The starting design is a 92-residue minibinder directed at the nickel-binding C-terminal domain of the transcription factor NikR from Bacillota.

Target sequence: MEKEKRKENRIAVIGIVINNREECSKRVNDILSDYGDMIVGRMGVPYKEKGISVISIIVDGSNDEIGALTGKLGNINGVKAKVALTN

Starting design: SIIFKKAVELQAKIVELTGAEEVDFQLNVKEEKIDKVFELAKELLKEEEPIILKKNDTSISIVFKGEKAIKGLKKIADIMEESRDDLSFYSN

Structure prediction before any mutation:
């Protein structure tokens, strides 16, 4: 059970580009809070000159969980999210 | 494992591309291990002189000046590798 659970989990990096509209940021933060248990680390970089923010999160989860998080983020108008790296 | 180093290398490239003057990072740590990991972070990040280095019950918050951020992120990868079993989601 534990071995099989760990065998399914992997480390991934999700890159998130957010249009600096207040609505987009709030919805991103709500989703990240919902998935907080799988987030190991989060880096935030404002890019005010371009009107965007960049968030990079390091997550530990199954392919299904990582895909669900990435998909939910990418469904937001003004947000792009992609799995940028996985082990 | 090298995955944390690769993750941080990608994050460092984002810092370079954006030219960010400040970079914030949050590391999630098991509550019972937070003091142990925080002491390691203070030791390993001494030379990078983070603007903010503080903890709460479950996380360590770090802010770097842009010129120190790439080296600081590399040190964060070292912290994560040394503290792998203490990070919050592996045991919970």
């Amino acid at each position: 059970m534990e071995k099989e659970k760990r065998k399914e989990n992997r480390i991934a990096v999700i890159g998130i580009v957010i249009n600096n509209r207040e609505e987009c940021s709030k919805r991103v933060n709500d989703i990240l809070s919902d998935y907080g248990d799988m987030i190991v680390g989060r880096m935030g970089v404002p890019y005010k000159e371009k009107g965007i923010s960049v968030i990079s999160i390091i997550v530990d989860g199954s392919n299904d969980e990582i895909g669900a998080l990435t998909g939910k983020l990418g469904n937001i108008n003004g947000v792009k999210a992609k799995v940028a790296l996985t082990n | 494992s090298i995955i944390f180093k690769k993750a941080v290398e990608l994050q460092a490239k984002i810092v370079e591309l954006t030219g960010a003057e400040e970079v914030d990072f949050q590391l999630n740590v098991k509550e019972e291990k937070i003091d142990k990991v925080f002491e390691l972070a203070k030791e390993l990040l001494k030379e990078e002189e983070p603007i903010i280095l503080k903890k709460n019950d479950t996380s360590i918050s770090i802010v770097f000046k842009g010129e120190k951020a790439i080296k600081g992120l590399k040190k964060i990868a070292d912290i994560m590798e040394e503290s792998r079993d203490d990070l919050s989601f592996y045991s919970n």

The binder's first strand pairs with the target's strand from Val40 to Gly44. Its first helix lies across the target's sheet, covering Ile11, Val13, Met43, Val45 and Ile58, and its C-terminal loop reaches target Met38 and Asp60. All structures and outcomes here are computed, and none has been confirmed by experiment. Each trial mutates the incumbent, the best design so far.

## Trial 1: F4E/L27V/F89Y

Binder Phe4 rests on target Ile11, Leu27 grazes target Val40, and Phe89 covers target Ile11, Met38, Ile39, Val40 and Asp60. Were the binder to take on F4E/L27V/F89Y, the predicted result would be a large loss of binding. No reliable pose emerges. A charge beside hydrophobic Ile11 is a plausible cause, but the mutations cannot be separated.

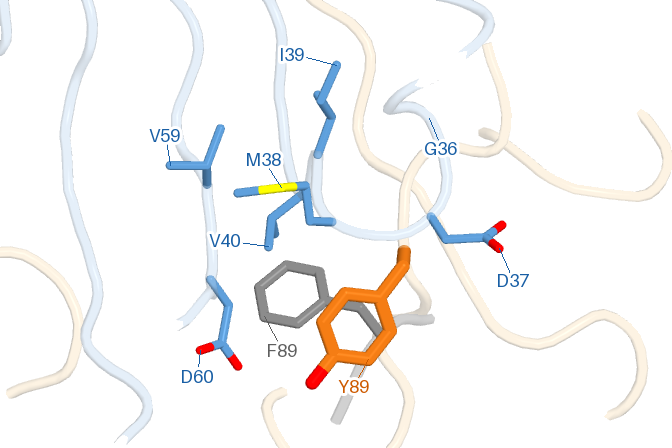
F89Y near target Met38, Val40 and Asp60, with the variant overlaid on the earlier pose (old side chain gray, new orange, target blue). Throughout, dashed lines are the polar contacts of just the one model drawn; the description keeps to bonds found in a majority of the models.

## Trial 2: N28W

Binder Asn28 hydrogen-bonds to the backbone of target Ile39 and Val40. In the N28W variant, the modelled hold on the target is about the same, and the incumbent stays. Tryptophan keeps the Val40 bond and lies against target Val40, Gly41 and Arg42, perhaps offsetting its lost bond to Ile39.

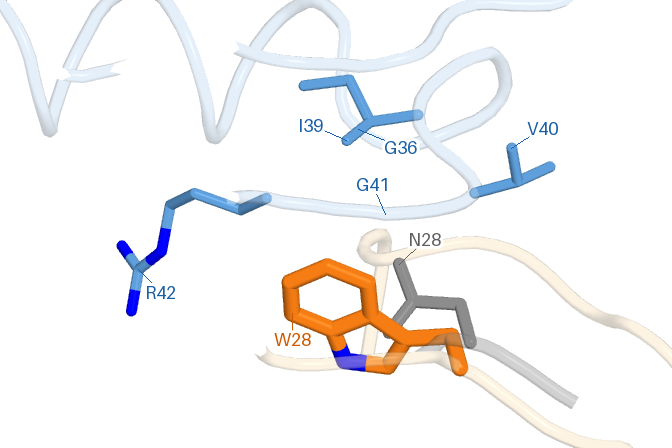
N28W beside target Ile39, Val40, Gly41 and Arg42.

## Trial 3: I14V

Binder Ile14, in the first helix, contacts target Met43 and Val54. Prediction places I14V below the incumbent. Valine keeps both contacts and adds target Val45, but binder Gln11 loses its hydrogen bond to target Ser56. The smaller side chain may subtly reseat the helix.

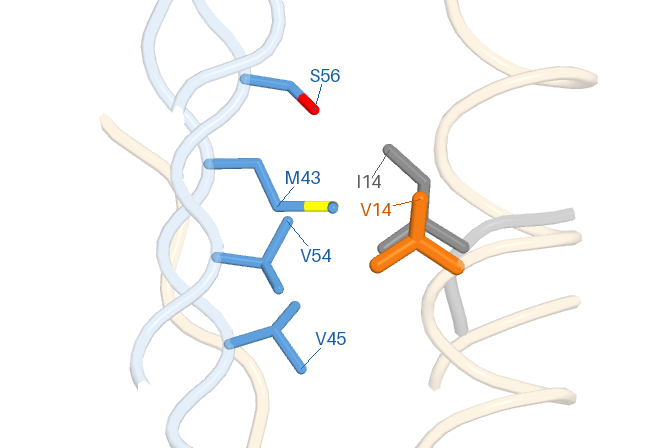
I14V among target Met43, Val45, Val54 and Ser56.

## Trial 4: Y90K

Binder Tyr90, in the terminal loop, leans on target Asp60. With Y90K in place, the binder is predicted to outbind the incumbent, and the mutation is carried forward. Lysine contacts target Asp37 and Met38 and forms a salt bridge with Glu65. A flexible, positive side chain likely suits this acidic patch better than an aromatic ring.

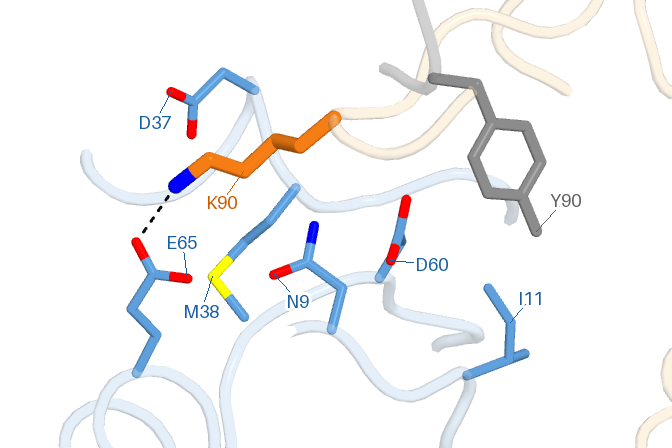
Y90K near target Asp37, Met38, Asp60 and Glu65.

## Trial 5: Q26E

Binder Gln26 pairs with target Arg42 through the backbone. Q26E is expected to leave binding essentially unchanged and is not adopted here. Glutamate keeps the backbone bond but forms no salt bridge with the arginine, so its charge apparently adds little.

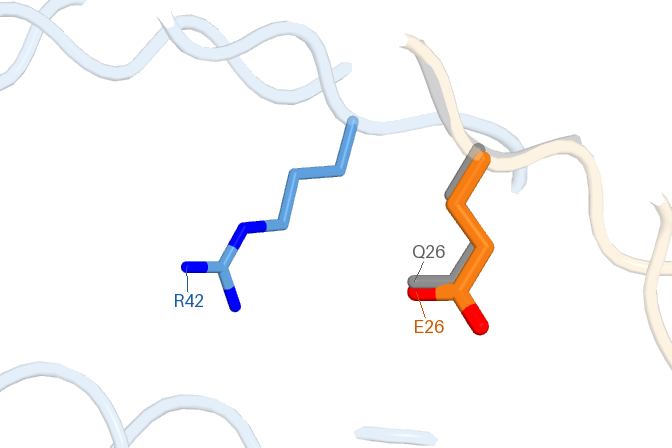
Q26E opposite target Arg42.

## Trial 6: Q11R

Binder Gln11 sits against target Met43, Ser56 and Ile58 and hydrogen-bonds to Ser56. Were the binder to adopt Q11R, predicted binding would fall sharply. The variant has no dependable pose. Arginine is probably too long and too charged for a site where a serine lies among hydrophobic residues.

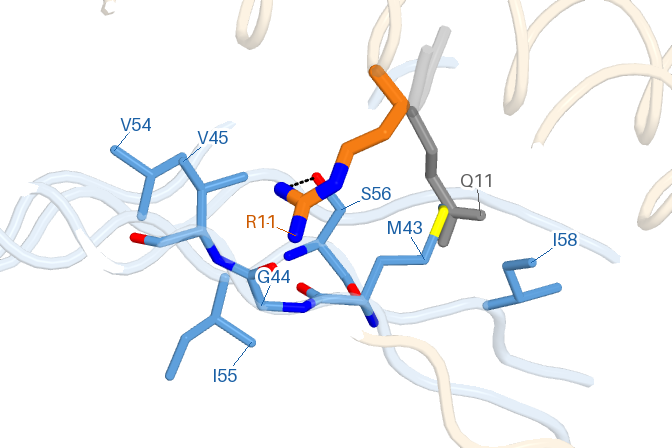
Q11R near target Met43, Ser56 and Ile58.

## Trial 7: I2G/T18L/Q26E

Binder Ile2 has no stable target contact, Thr18 touches target Val45 and Tyr47, and Gln26 pairs with target Arg42. In the I2G/T18L/Q26E variant, the computed hold is stronger, and all three mutations enter the incumbent. Leu18 extends to target Val54, while the contacts at the other two positions are unchanged. Since Q26E alone is neutral, fuller hydrophobic packing by leucine is a likely explanation, although a contribution from Gly2 cannot be excluded.

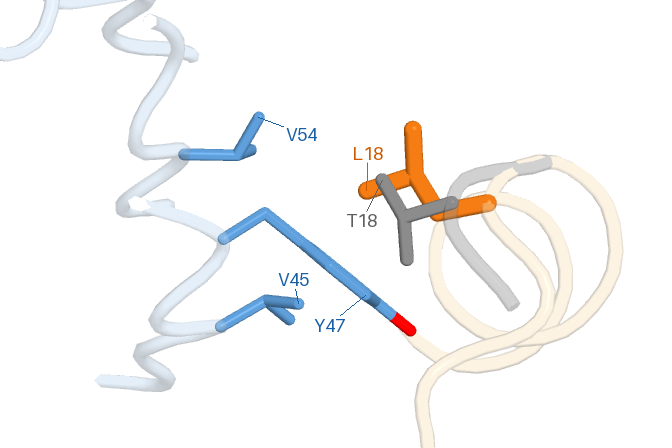
T18L against target Val45, Tyr47 and Val54.

## Trial 8: S91A

Binder Ser91 hydrogen-bonds to target Asn9 and Asp60. The calculation ranks S91A below the incumbent. Alanine makes no lasting contact, and binder Lys90 loses its backbone bond to Asp60. The serine hydroxyl seems to help anchor the terminal loop.

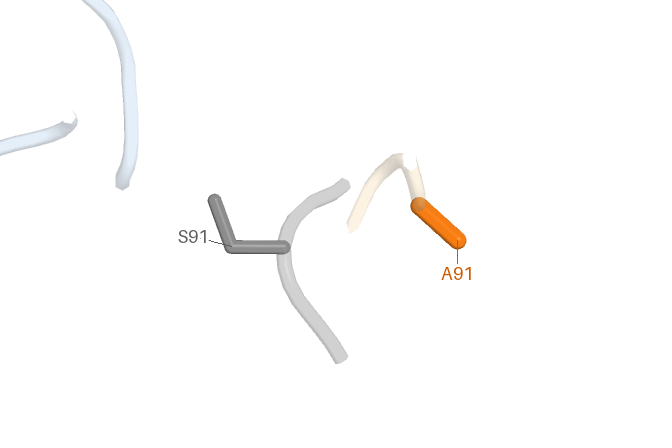
S91A, with the old binder overlaid on the new pose and no target residue near enough to draw.

## Trial 9: I3V

Binder Ile3, at the start of the first helix, touches target Ile11 and Asn87. With I3V in place, predicted binding roughly matches that of the incumbent, which is retained. Valine keeps only Ile11, but binder Lys6 now meets target Thr86. This edge of the interface appears to tolerate a smaller branched residue.

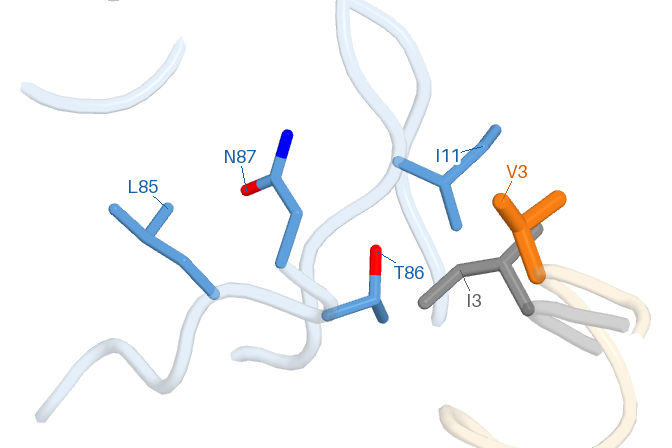
I3V near target Ile11, Thr86 and Asn87.

## Trial 10: I3M/E26K/S88P

Binder Ile3 contacts target Ile11 and Asn87, Glu26 pairs with target Arg42, and Ser88 brushes target Ile39 and Val40. I3M/E26K/S88P is expected to weaken binding and is set aside. Met3 keeps only Ile11, Lys26 preserves the strand pairing, and Pro88 grazes target Asp37. Binder Phe4 also loses target Val40 and Ile58. That lost packing, repulsion between Lys26 and Arg42, or a stiffer loop could each contribute.

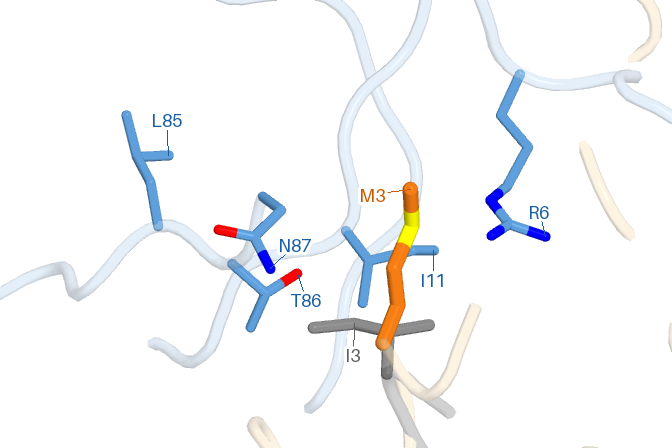
I3M near target Ile11, Thr86 and Asn87.

## Trial 11: E22R/D24T/K90F

Binder Glu22 skims target Gly44 to Pro46, and Asp24 pairs with Gly44. Binder Lys90 contacts target Met38 and Asp60 and forms the bridge to Glu65. Were the binder to carry E22R/D24T/K90F, the modelled result would be a loss of binding. Arg22 remains peripheral and Thr24 keeps the pairing, but Phe90 touches only Asp60. Losing the salt bridge fits the advantage of lysine in trial 4, though this trial does not isolate it.

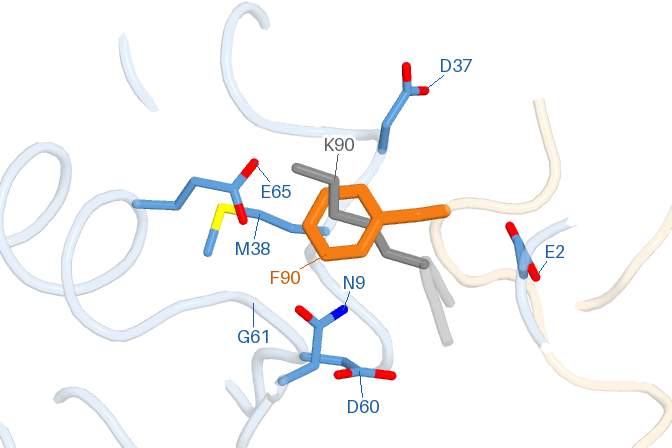
K90F near target Met38, Asp60 and Glu65.

## Trial 12: Q11N/D24E/K90Y

Binder Gln11 bonds to target Ser56 between Met43 and Ile58, Asp24 pairs with target Gly44, and Lys90 engages target Met38, Asp60 and Glu65. In the Q11N/D24E/K90Y variant, the predicted hold is far weaker. Asn11 keeps the Ser56 bond but no longer reaches Ile58, Glu24 keeps the pairing, and Tyr90 has no persistent contact. Reversing the gain of trial 4 probably explains part of the drop, and the shorter amide may add to it.

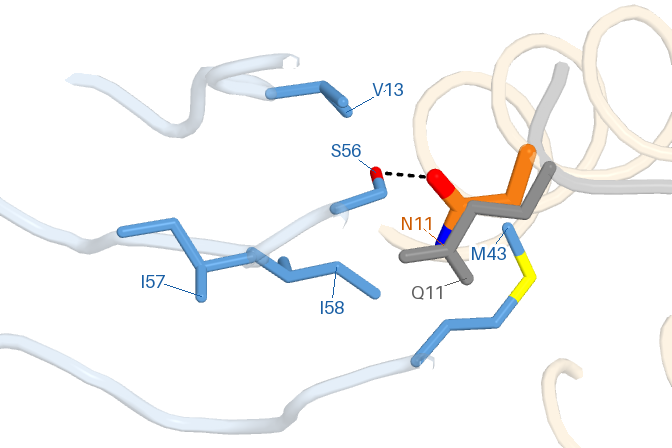
Q11N near target Met43, Ser56 and Ile58.

## Trial 13: F89R

Binder Phe89 lies against target Ile11, Val40 and Asp60. Modelling puts F89R below the incumbent. Arginine gains a salt bridge with target Glu65 and a bond to the Asp60 backbone, but leaves Ile11 and Val40, while binder Lys90 loses Met38 and its own Asp60 bond. The new polar contacts apparently cannot repay the lost packing.

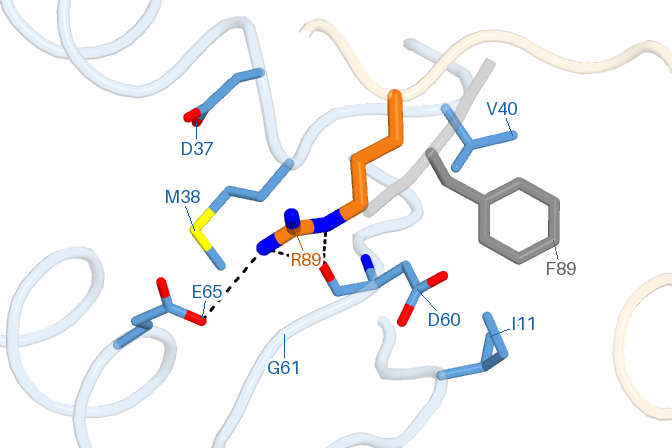
F89R among target Ile11, Val40, Asp60 and Glu65.

## Trial 14: L10Y/M80D/F89N

Binder Leu10 touches target Val13 and Ala84, Met80 in the third helix meets target Ile58, and Phe89 covers target Ile11, Val40 and Asp60. With L10Y/M80D/F89N in place, the binder is predicted to fall far short of the incumbent. Tyr10 keeps its contacts, but Asp80 and Asn89 disengage. Placing two polar residues over a hydrophobic surface is the likely cost, though no single mutation can be blamed.

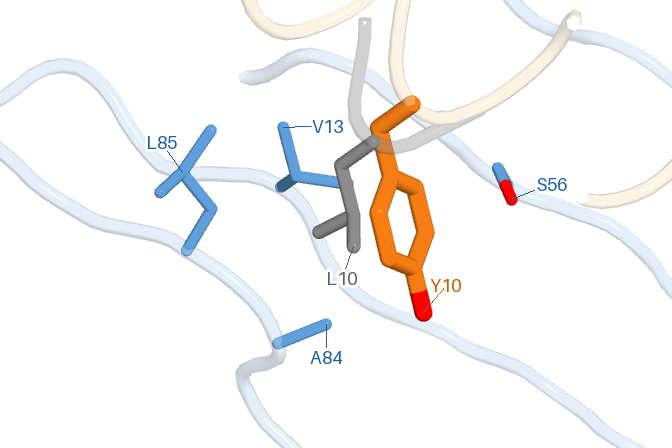
L10Y near target Val13 and Ala84.

## Trial 15: F25Y

Binder Phe25, in the pairing strand, lies over target Gly41, Arg42 and Met43. F25Y is expected to strengthen binding, and the variant becomes the incumbent. Tyrosine touches the same residues and makes no new hydrogen bond to the target, so the contacts do not explain the gain.

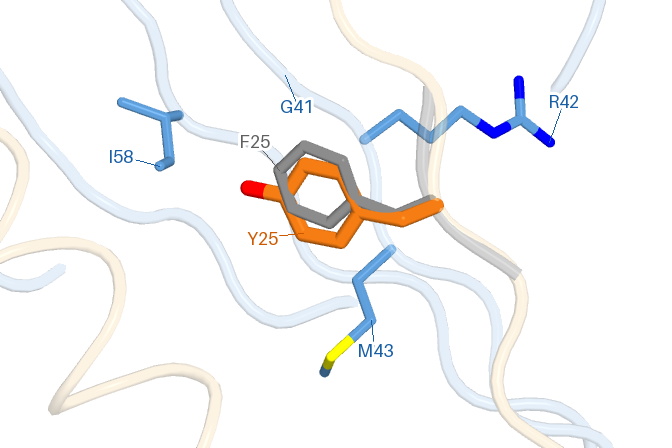
F25Y over target Gly41, Arg42 and Met43.

## Trial 16: F4Y

Binder Phe4 nestles against target Ile11, Val40 and Ile58. Were the binder to take on F4Y, the computed result would be a large loss of binding, so the incumbent stands. Tyrosine keeps these contacts, but binder Lys90 loses its bridge to target Glu65 and Ser91 loses its bonds to target Asp60. The added hydroxyl may displace the terminal loop.

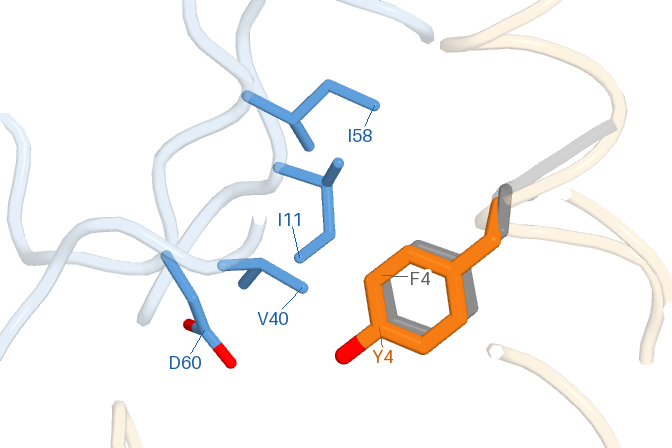
F4Y among target Ile11, Val40, Ile58 and Asp60.

## Final design

The best design carries I2G/T18L/F25Y/Q26E/Y90K. It has a confidently modelled interface and is predicted to bind far better than the start.

Final sequence: SGIFKKAVELQAKIVELLGAEEVDYELNVKEEKIDKVFELAKELLKEEEPIILKKNDTSISIVFKGEKAIKGLKKIADIMEESRDDLSFKSN

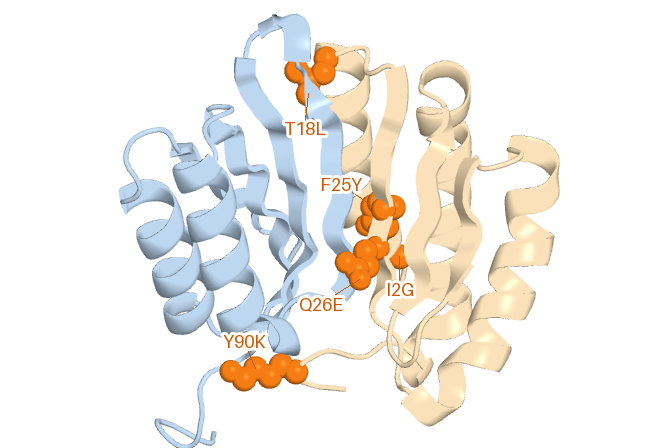
The whole final complex, with the target pale blue, the binder pale orange and the side chains that differ from the start as orange spheres.

The predictions favor a binder that pairs its backbone with target Val40, Arg42 and Gly44 and covers the neighboring sheet with hydrophobic side chains. On the binder, that means phenylalanine at 4 and 89, isoleucine at 14, and probably leucine at 18 and methionine at 80. Tyrosine is preferred at 25, for reasons that remain unclear. The favored polar anchors are binder Gln11 at target Ser56, Lys90 at target Glu65 and Ser91 at target Asp60.

Binder positions 3, 26 and 28 tolerate some variation. The predictions argue against a hydroxyl on the ring at 4, arginine at 11 or 89, a smaller residue at 14, an aromatic residue at 90 and removal of the hydroxyl at 91.